Q: What is the target, and where does the binder sit?

A: It is an SRPBCC domain-containing protein from an unclassified Amycolatopsis. A 73-residue minibinder pairs its first strand with an exposed target strand and covers the neighbouring helices. All structures and binding effects here are predictions, with no binder made or assayed.

Q: The target sequence is: MPYPEAEVWDFLVSRDGVAIWLGPGVELPREPGAEYETENGTVGEIRSFVAGDRVRLTWRPQDWDHDSTVQVRLSGSGAKTTLRFHQEWLSGAEEREEQRAYWQDVTDRVVAALAER

The starting binder is: NKAKEELEKLAEKAKEEAIKEFEEILEEYGGKIKDGNIMYFFFIYDLKTKYYAIYEYILENGKPVLRLLKKKN

The two are predicted to dock like this:
Amino acid sequence: MPYPEAEVWDFLVSRDGVAIWLGPGVELPREPGAEYETENGTVGEIRSFVAGDRVRLTWRPQDWDHDSTVQVRLSGSGAKTTLRFHQEWLSGAEEREEQRAYWQDVTDRVVAALAER
Amino acid sequence: NKAKEELEKLAEKAKEEAIKEFEEILEEYGGKIKDGNIMYFFFIYDLKTKYYAIYEYILENGKPVLRLLKKKN
Repeated sequence: MPYPEAEVWDFLVSRDGVAIWLGPGVELPREPGAEYETENGTVGEIRSFVAGDRVRLTWRPQDWDHDSTVQVRLSGSGAKTTLRFHQEWLSGAEEREEQRAYWQDVTDRVVAALAER
Repeated sequence: NKAKEELEKLAEKAKEEAIKEFEEILEEYGGKIKDGNIMYFFFIYDLKTKYYAIYEYILENGKPVLRLLKKKN
């Protein structure tokens, strides 16, 4: 029997889910140290992966001159799921404002996709 | 309504968890993270009712600040 948080987790790490929050055209590696590159030029390295709980990776879009660290974490309470996107090592407040818009869009798209399932 | 109230209660619990996790990350980095270098962004989602709320948790003047960005009933 699938748990609500397991259903959300399975989506988030699927190719369709990954295309929303990480970038298109990539299958998310599971091993720490594994590198990835999306079709739109985002690159990074897996730092930790705990199935059903969290993934932490470095994240650098094509036009950035620095890495950031992103963590996607999931928790649940009954039929409800809390999804957390953490991002660290942003270059400053202007970049943080850009990332706020990015993660709001990601959240809207994830919610829409989950509603379709 | 009841679904909205339950989401708000979960949001309060999620806030407490986010504060604790933020403090753990600050300890890990030895206090080296500055304003603008970090963003916690989270949402609470009810798979049954499709209600959600989006929060951000940032540093302003060295202090954590939590803001509600959006919610949908």

What do binder mutations L7I and F42Y do?

A: L7, in the helix, grazes target K80, and F42, in the first strand, rests on target R84. The pair is predicted to be tolerated, so the start remains the incumbent, the design each variant builds on and is compared with. I7 has no steady contact and Y42 only brushes the target.

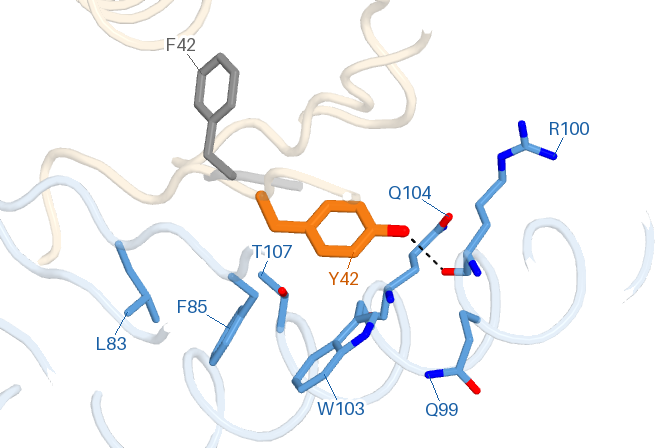
F42Y (old side chain gray, new orange), with target L83, F85 and W103 among the residues in blue. Only one of the repeated predictions is pictured each time, with dashes for its possible hydrogen bonds; the text goes by what most predictions agree on, which may be fewer bonds.

Q: What about L10Y and E17D, in the helix?

A: L10 touches target K80, and E17 forms a salt bridge with target R84. Predicted affinity increases greatly, and this becomes the incumbent. Y10 spreads over target S77, K80 and T81 and hydrogen-bonds to T82, while D17 hardly reaches R84. Tyrosine's ring and hydroxyl plausibly suit this polar patch, though the mutations arrive together.

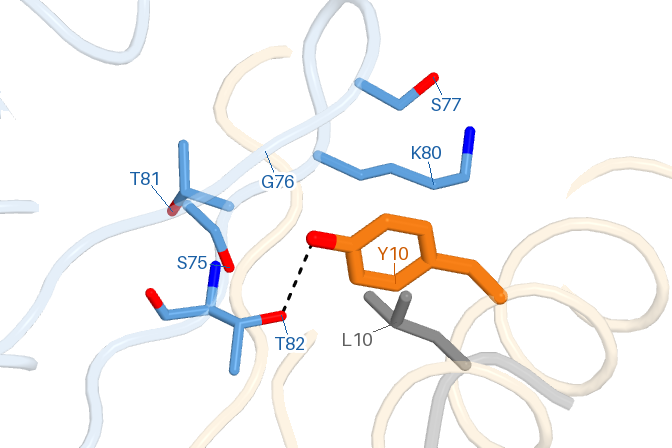
L10Y beside target S77, K80, T81 and T82.

Q: And A18S with F43I?

A: Helix residue A18 grazes target R84, while strand residue F43 lies against target L83, F85, T107, V110 and V111. This is a predicted gain, and both carry forward. S18 hydrogen-bonds to R84, and the smaller I43 keeps most of the hydrophobic contacts. Either could be responsible.

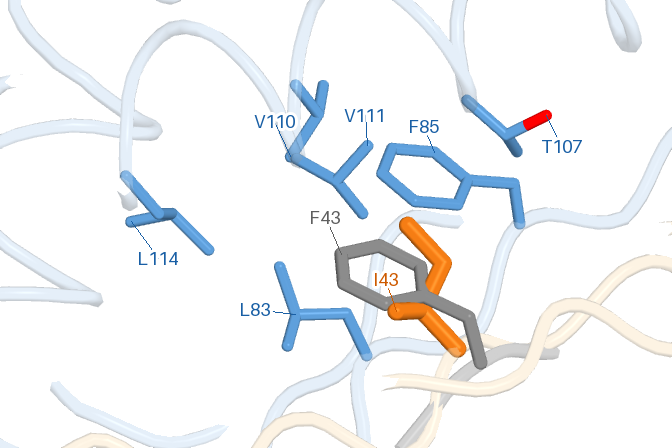
F43I among target L83, F85, T107 and V111.

Q: How do L47W and I54T fare?

A: Loop residue L47 touches target P4, V8 and A79; I54, in the second strand, touches target T107 and V111. Predicted affinity is about unchanged, and the incumbent stays. W47 also reaches target L114 and R117 while T54 loses V111, so the effects may cancel.

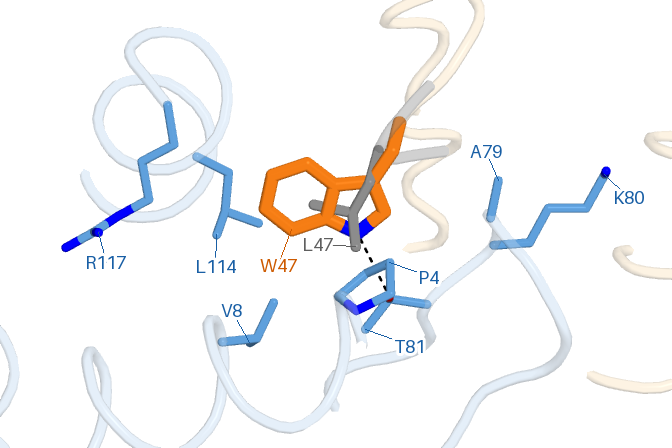
L47W near target P4, V8, L114 and R117.

Q: What happens with E6W and D46V?

A: Helix residue E6 brushes target K80, with which D46, ending the first strand, forms a salt bridge. The predicted loss is large, and the variant is dropped. W6 adds little, and V46 touches K80 without balancing its charge, a likely cost.

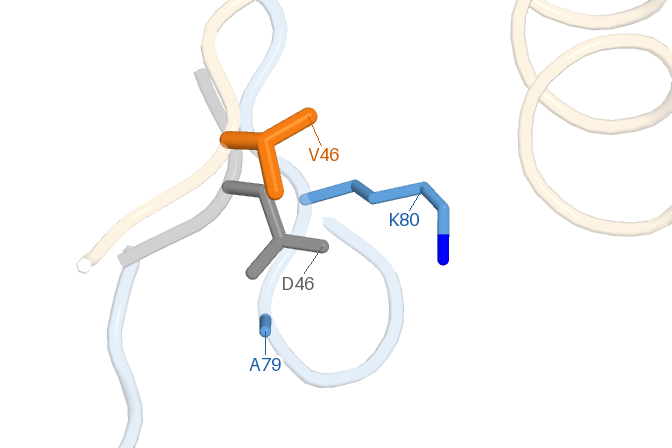
D46V beside target A79 and K80.

Q: And I25Q with D46W?

A: I25, in the helix, rests on target H86 and E88, and D46 pairs with K80. Predicted affinity decreases sharply, so neither is kept. Q25 hydrogen-bonds to both its neighbours, and W46 leans on K80. The missing salt bridge is again a suspect, although Q25 may contribute.

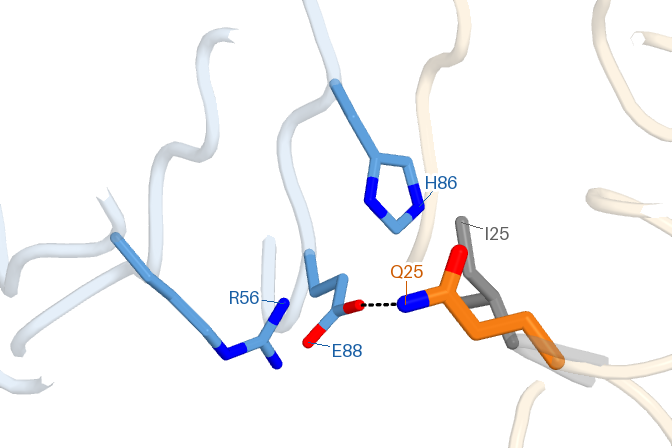
I25Q near target R56, H86 and E88.

Q: What of Y10L and Y29N?

A: Y10 spans target G76, S77 and K80 through T82; Y29, late in the helix, lies on target E88 and W89. By the model, this variant is far less likely to bind, and it is set aside. L10 keeps only K80, and N29 only W89. Both sites lose aromatic surface, probably loosening the helix's hold.

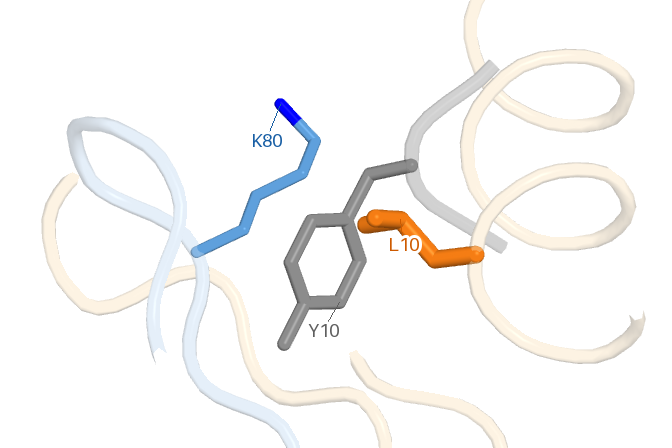
Y10L beside target K80, with the old binder laid onto the new pose.

Q: How about I38L and L47P?

A: I38, opening the first strand, touches target E88. L47 touches target P4 and V8 and shares a backbone hydrogen bond with A79. The pair is predicted to be tolerated, without replacing the incumbent. L38 keeps E88 and gains a backbone bond to target R96. Proline, lacking an amide hydrogen, merely rests on A79, suggesting that this loop's contacts are dispensable or offset.

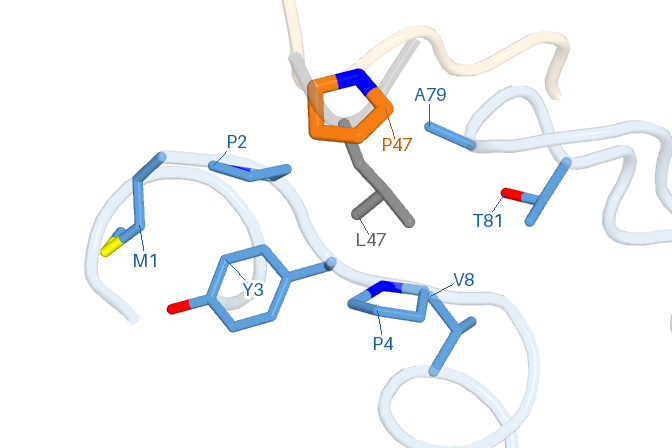
L47P near target P4, V8 and A79.

Q: What do E21A and N37D do?

A: Helix residue E21 forms salt bridges with target R73 and R84, and loop residue N37 hydrogen-bonds to the backbone of target W89 and L90. They are predicted to be damaging and are not kept. A21 loses the bridges. D37 retains the backbone pairing, but its side chain cannot donate a hydrogen bond to L90. Either loss could matter.

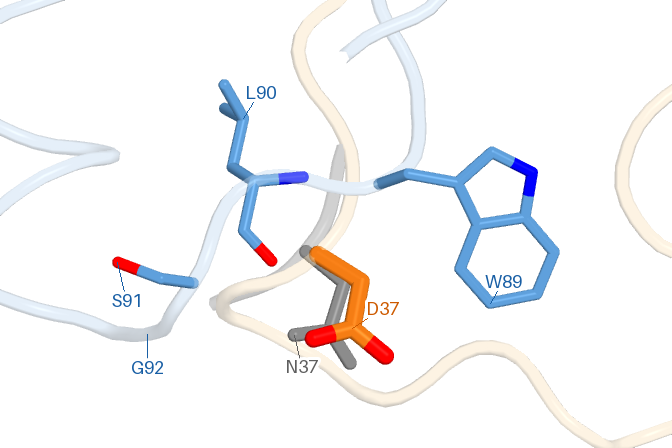
N37D beside target W89 and L90.

Q: And Y57I with I58K, in the second strand?

A: Y57 has no steady target contact, and I58 grazes target R96. The pair is predicted to be advantageous and gives a new incumbent. I57 brushes R96, K58 lies against it despite their like charges, and binder G36 gains a backbone bond with target G92. These contacts do not clearly explain the result.

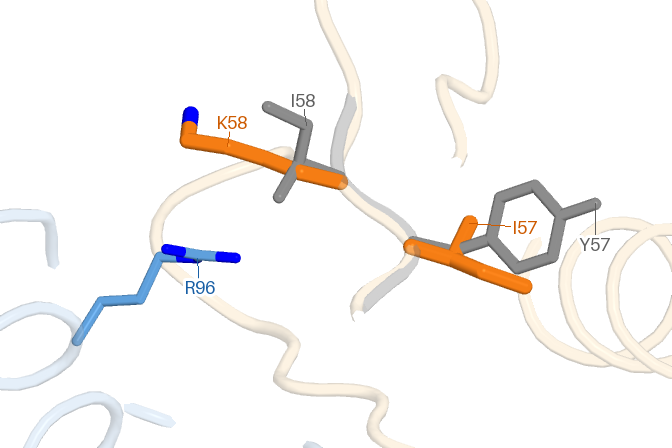
Y57I and I58K near target R96.

Q: What about Y52E and E56I, on the same strand?

A: Y52 covers target V111, and E56 forms salt bridges with target R96 and R100. Predicted affinity decreases, so the incumbent stands. E52 still touches V111 but sits near target D108, while I56 touches R100 without either bridge. Repulsion, lost charge pairing or both may be the cause.

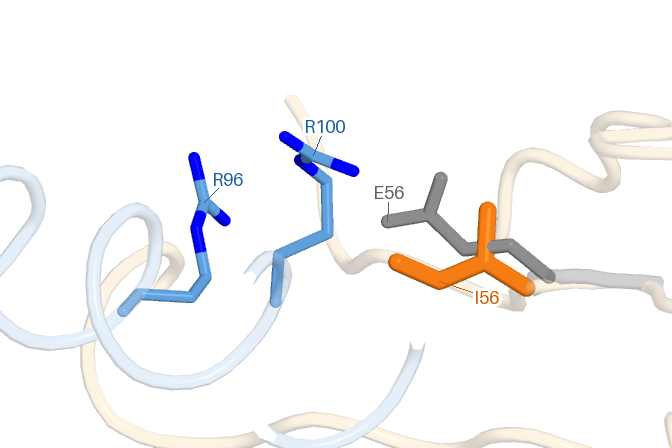
E56I beside target R96 and R100.

Q: How do I38L and I43F fare?

A: I38 contacts target E88 and R96, and I43 sits in the hydrophobic patch around target F85. The result is a predicted loss, and neither is adopted. Both new residues keep the same partners. Since I38L appears in a tolerated pair, suspicion falls on phenylalanine's bulk.

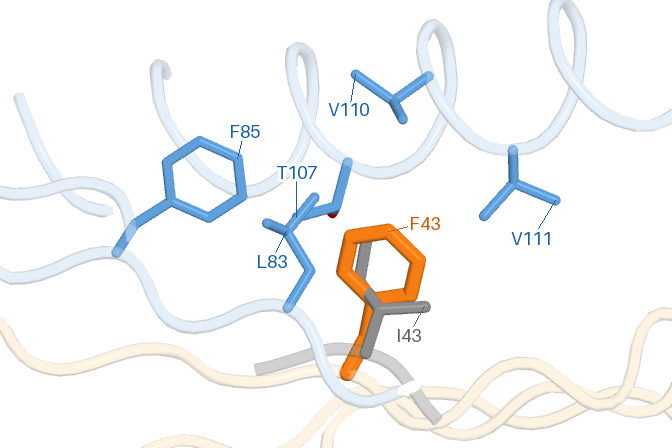
I43F among target L83, F85, V110 and V111.

Q: And I38N with Y45W?

A: I38 rests on target E88. Y45, in the first strand, touches target L114 and hydrogen-bonds to T81 and the backbone of A115. The model makes this variant less likely to bind, and it goes no further. N38 loses E88, while W45 trades the A115 bond for packing against target V111 and A115. Either change may be costly.

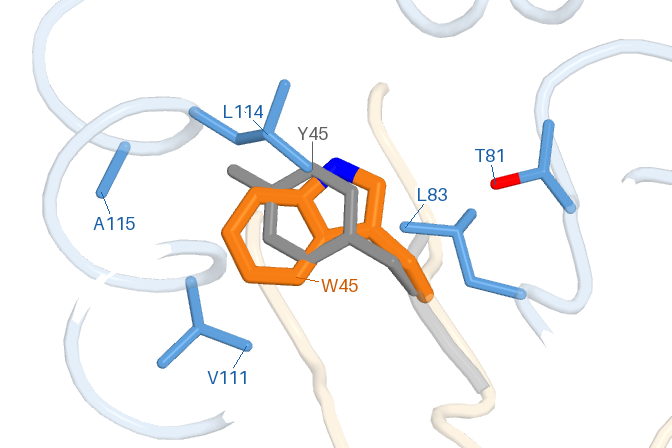
Y45W near target V111, L114 and A115.

Q: What if Y45W comes with L47F?

A: Y45 has those same partners, and L47 touches target P4, V8 and A79. Predicted affinity holds about level, leaving the incumbent in place. W45 lies on L114 and A115, and F47 adds target M1. This points to I38N in the previous variant, unless F47 compensates here.

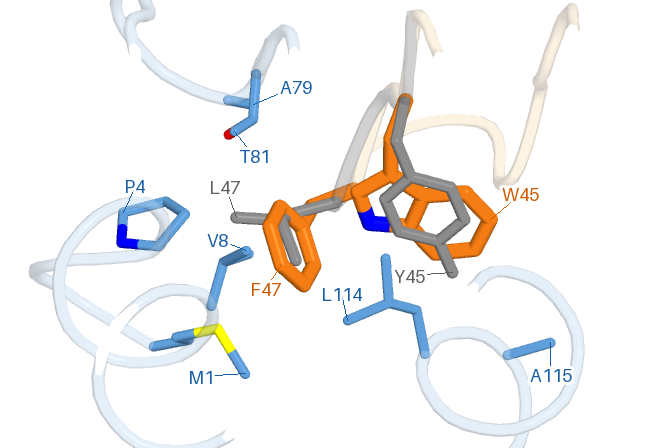
Y45W and L47F near target M1, P4, L114 and A115.

Q: What of N37Q and I43F?

A: N37 bonds to target W89 and L90, and I43 touches target F85 and its neighbours. The pair is predicted to be damaging and is discarded. Q37 keeps its hydrogen bonds, while F43 loses contact with F85. Isoleucine again seems the better fit, though no variant isolates it.

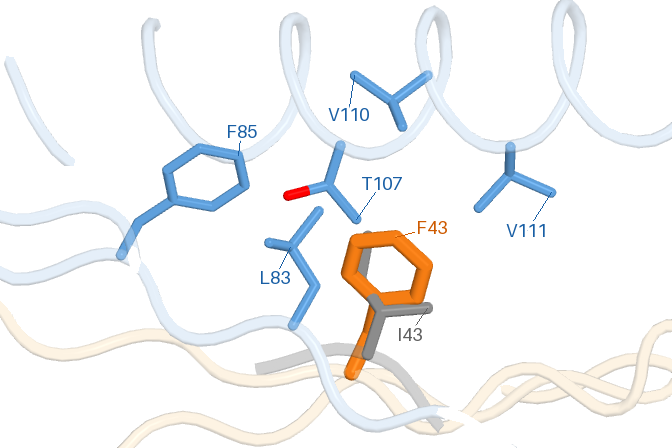
I43F among target L83, F85, T107 and V110.

Q: And M39L with E56S?

A: M39, in the first strand, lies against target R96, Q99, R100 and W103, and E56 pairs with both arginines. The changes are predicted to be tolerated, and the incumbent remains. L39 exchanges W103 for target L90, and S56 has no steady contact. Those salt bridges therefore look dispensable, making Y52E the likelier problem in its pair with E56I.

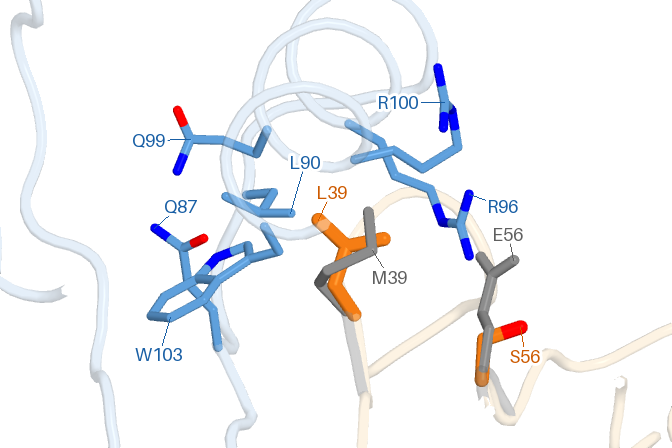
M39L and E56S near target L90, R96, R100 and W103.

Q: Which design is best overall?

A: The one carrying L10Y, E17D, A18S, F43I, Y57I and I58K, a large predicted gain over the start, with a confidently modelled interface.

Its sequence is: NKAKEELEKYAEKAKEDSIKEFEEILEEYGGKIKDGNIMYFFIIYDLKTKYYAIYEIKLENGKPVLRLLKKKN

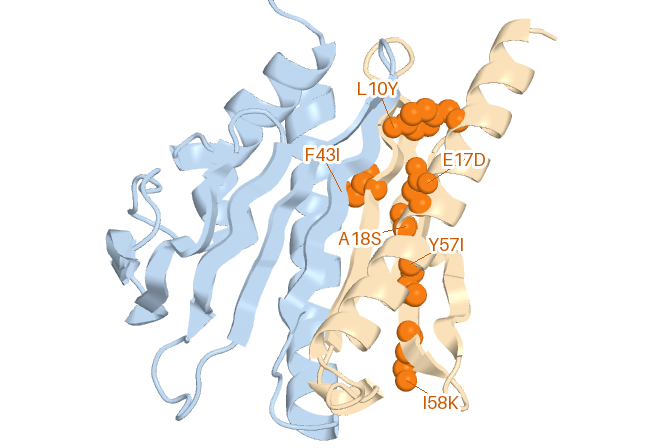
The whole final complex, target pale blue and binder pale orange, with side chains that differ from the start as orange spheres.

Q: What does this target want from a binder?

A: The predictions favor a strand, binder residues 39 to 45, paired with the target's backbone from Q87 to T81. It turns hydrophobic side chains at 39, 41, 43 and 45 toward the target's helical face, with isoleucine apparently preferred to phenylalanine at 43. On the binder's helix, they favor tyrosines at 10 and 29, serine at 18 near target R84, and an acid at 21 near target R73. Another acid belongs at 46, facing target K80.

Binder positions 47 and 56 look permissive. The changes to avoid are hydrophobic replacement of D46, shrinking the helix tyrosines, asparagine at 38, and acids at 37 or 52. Because the mutations come in pairs, each single-position preference remains an inference.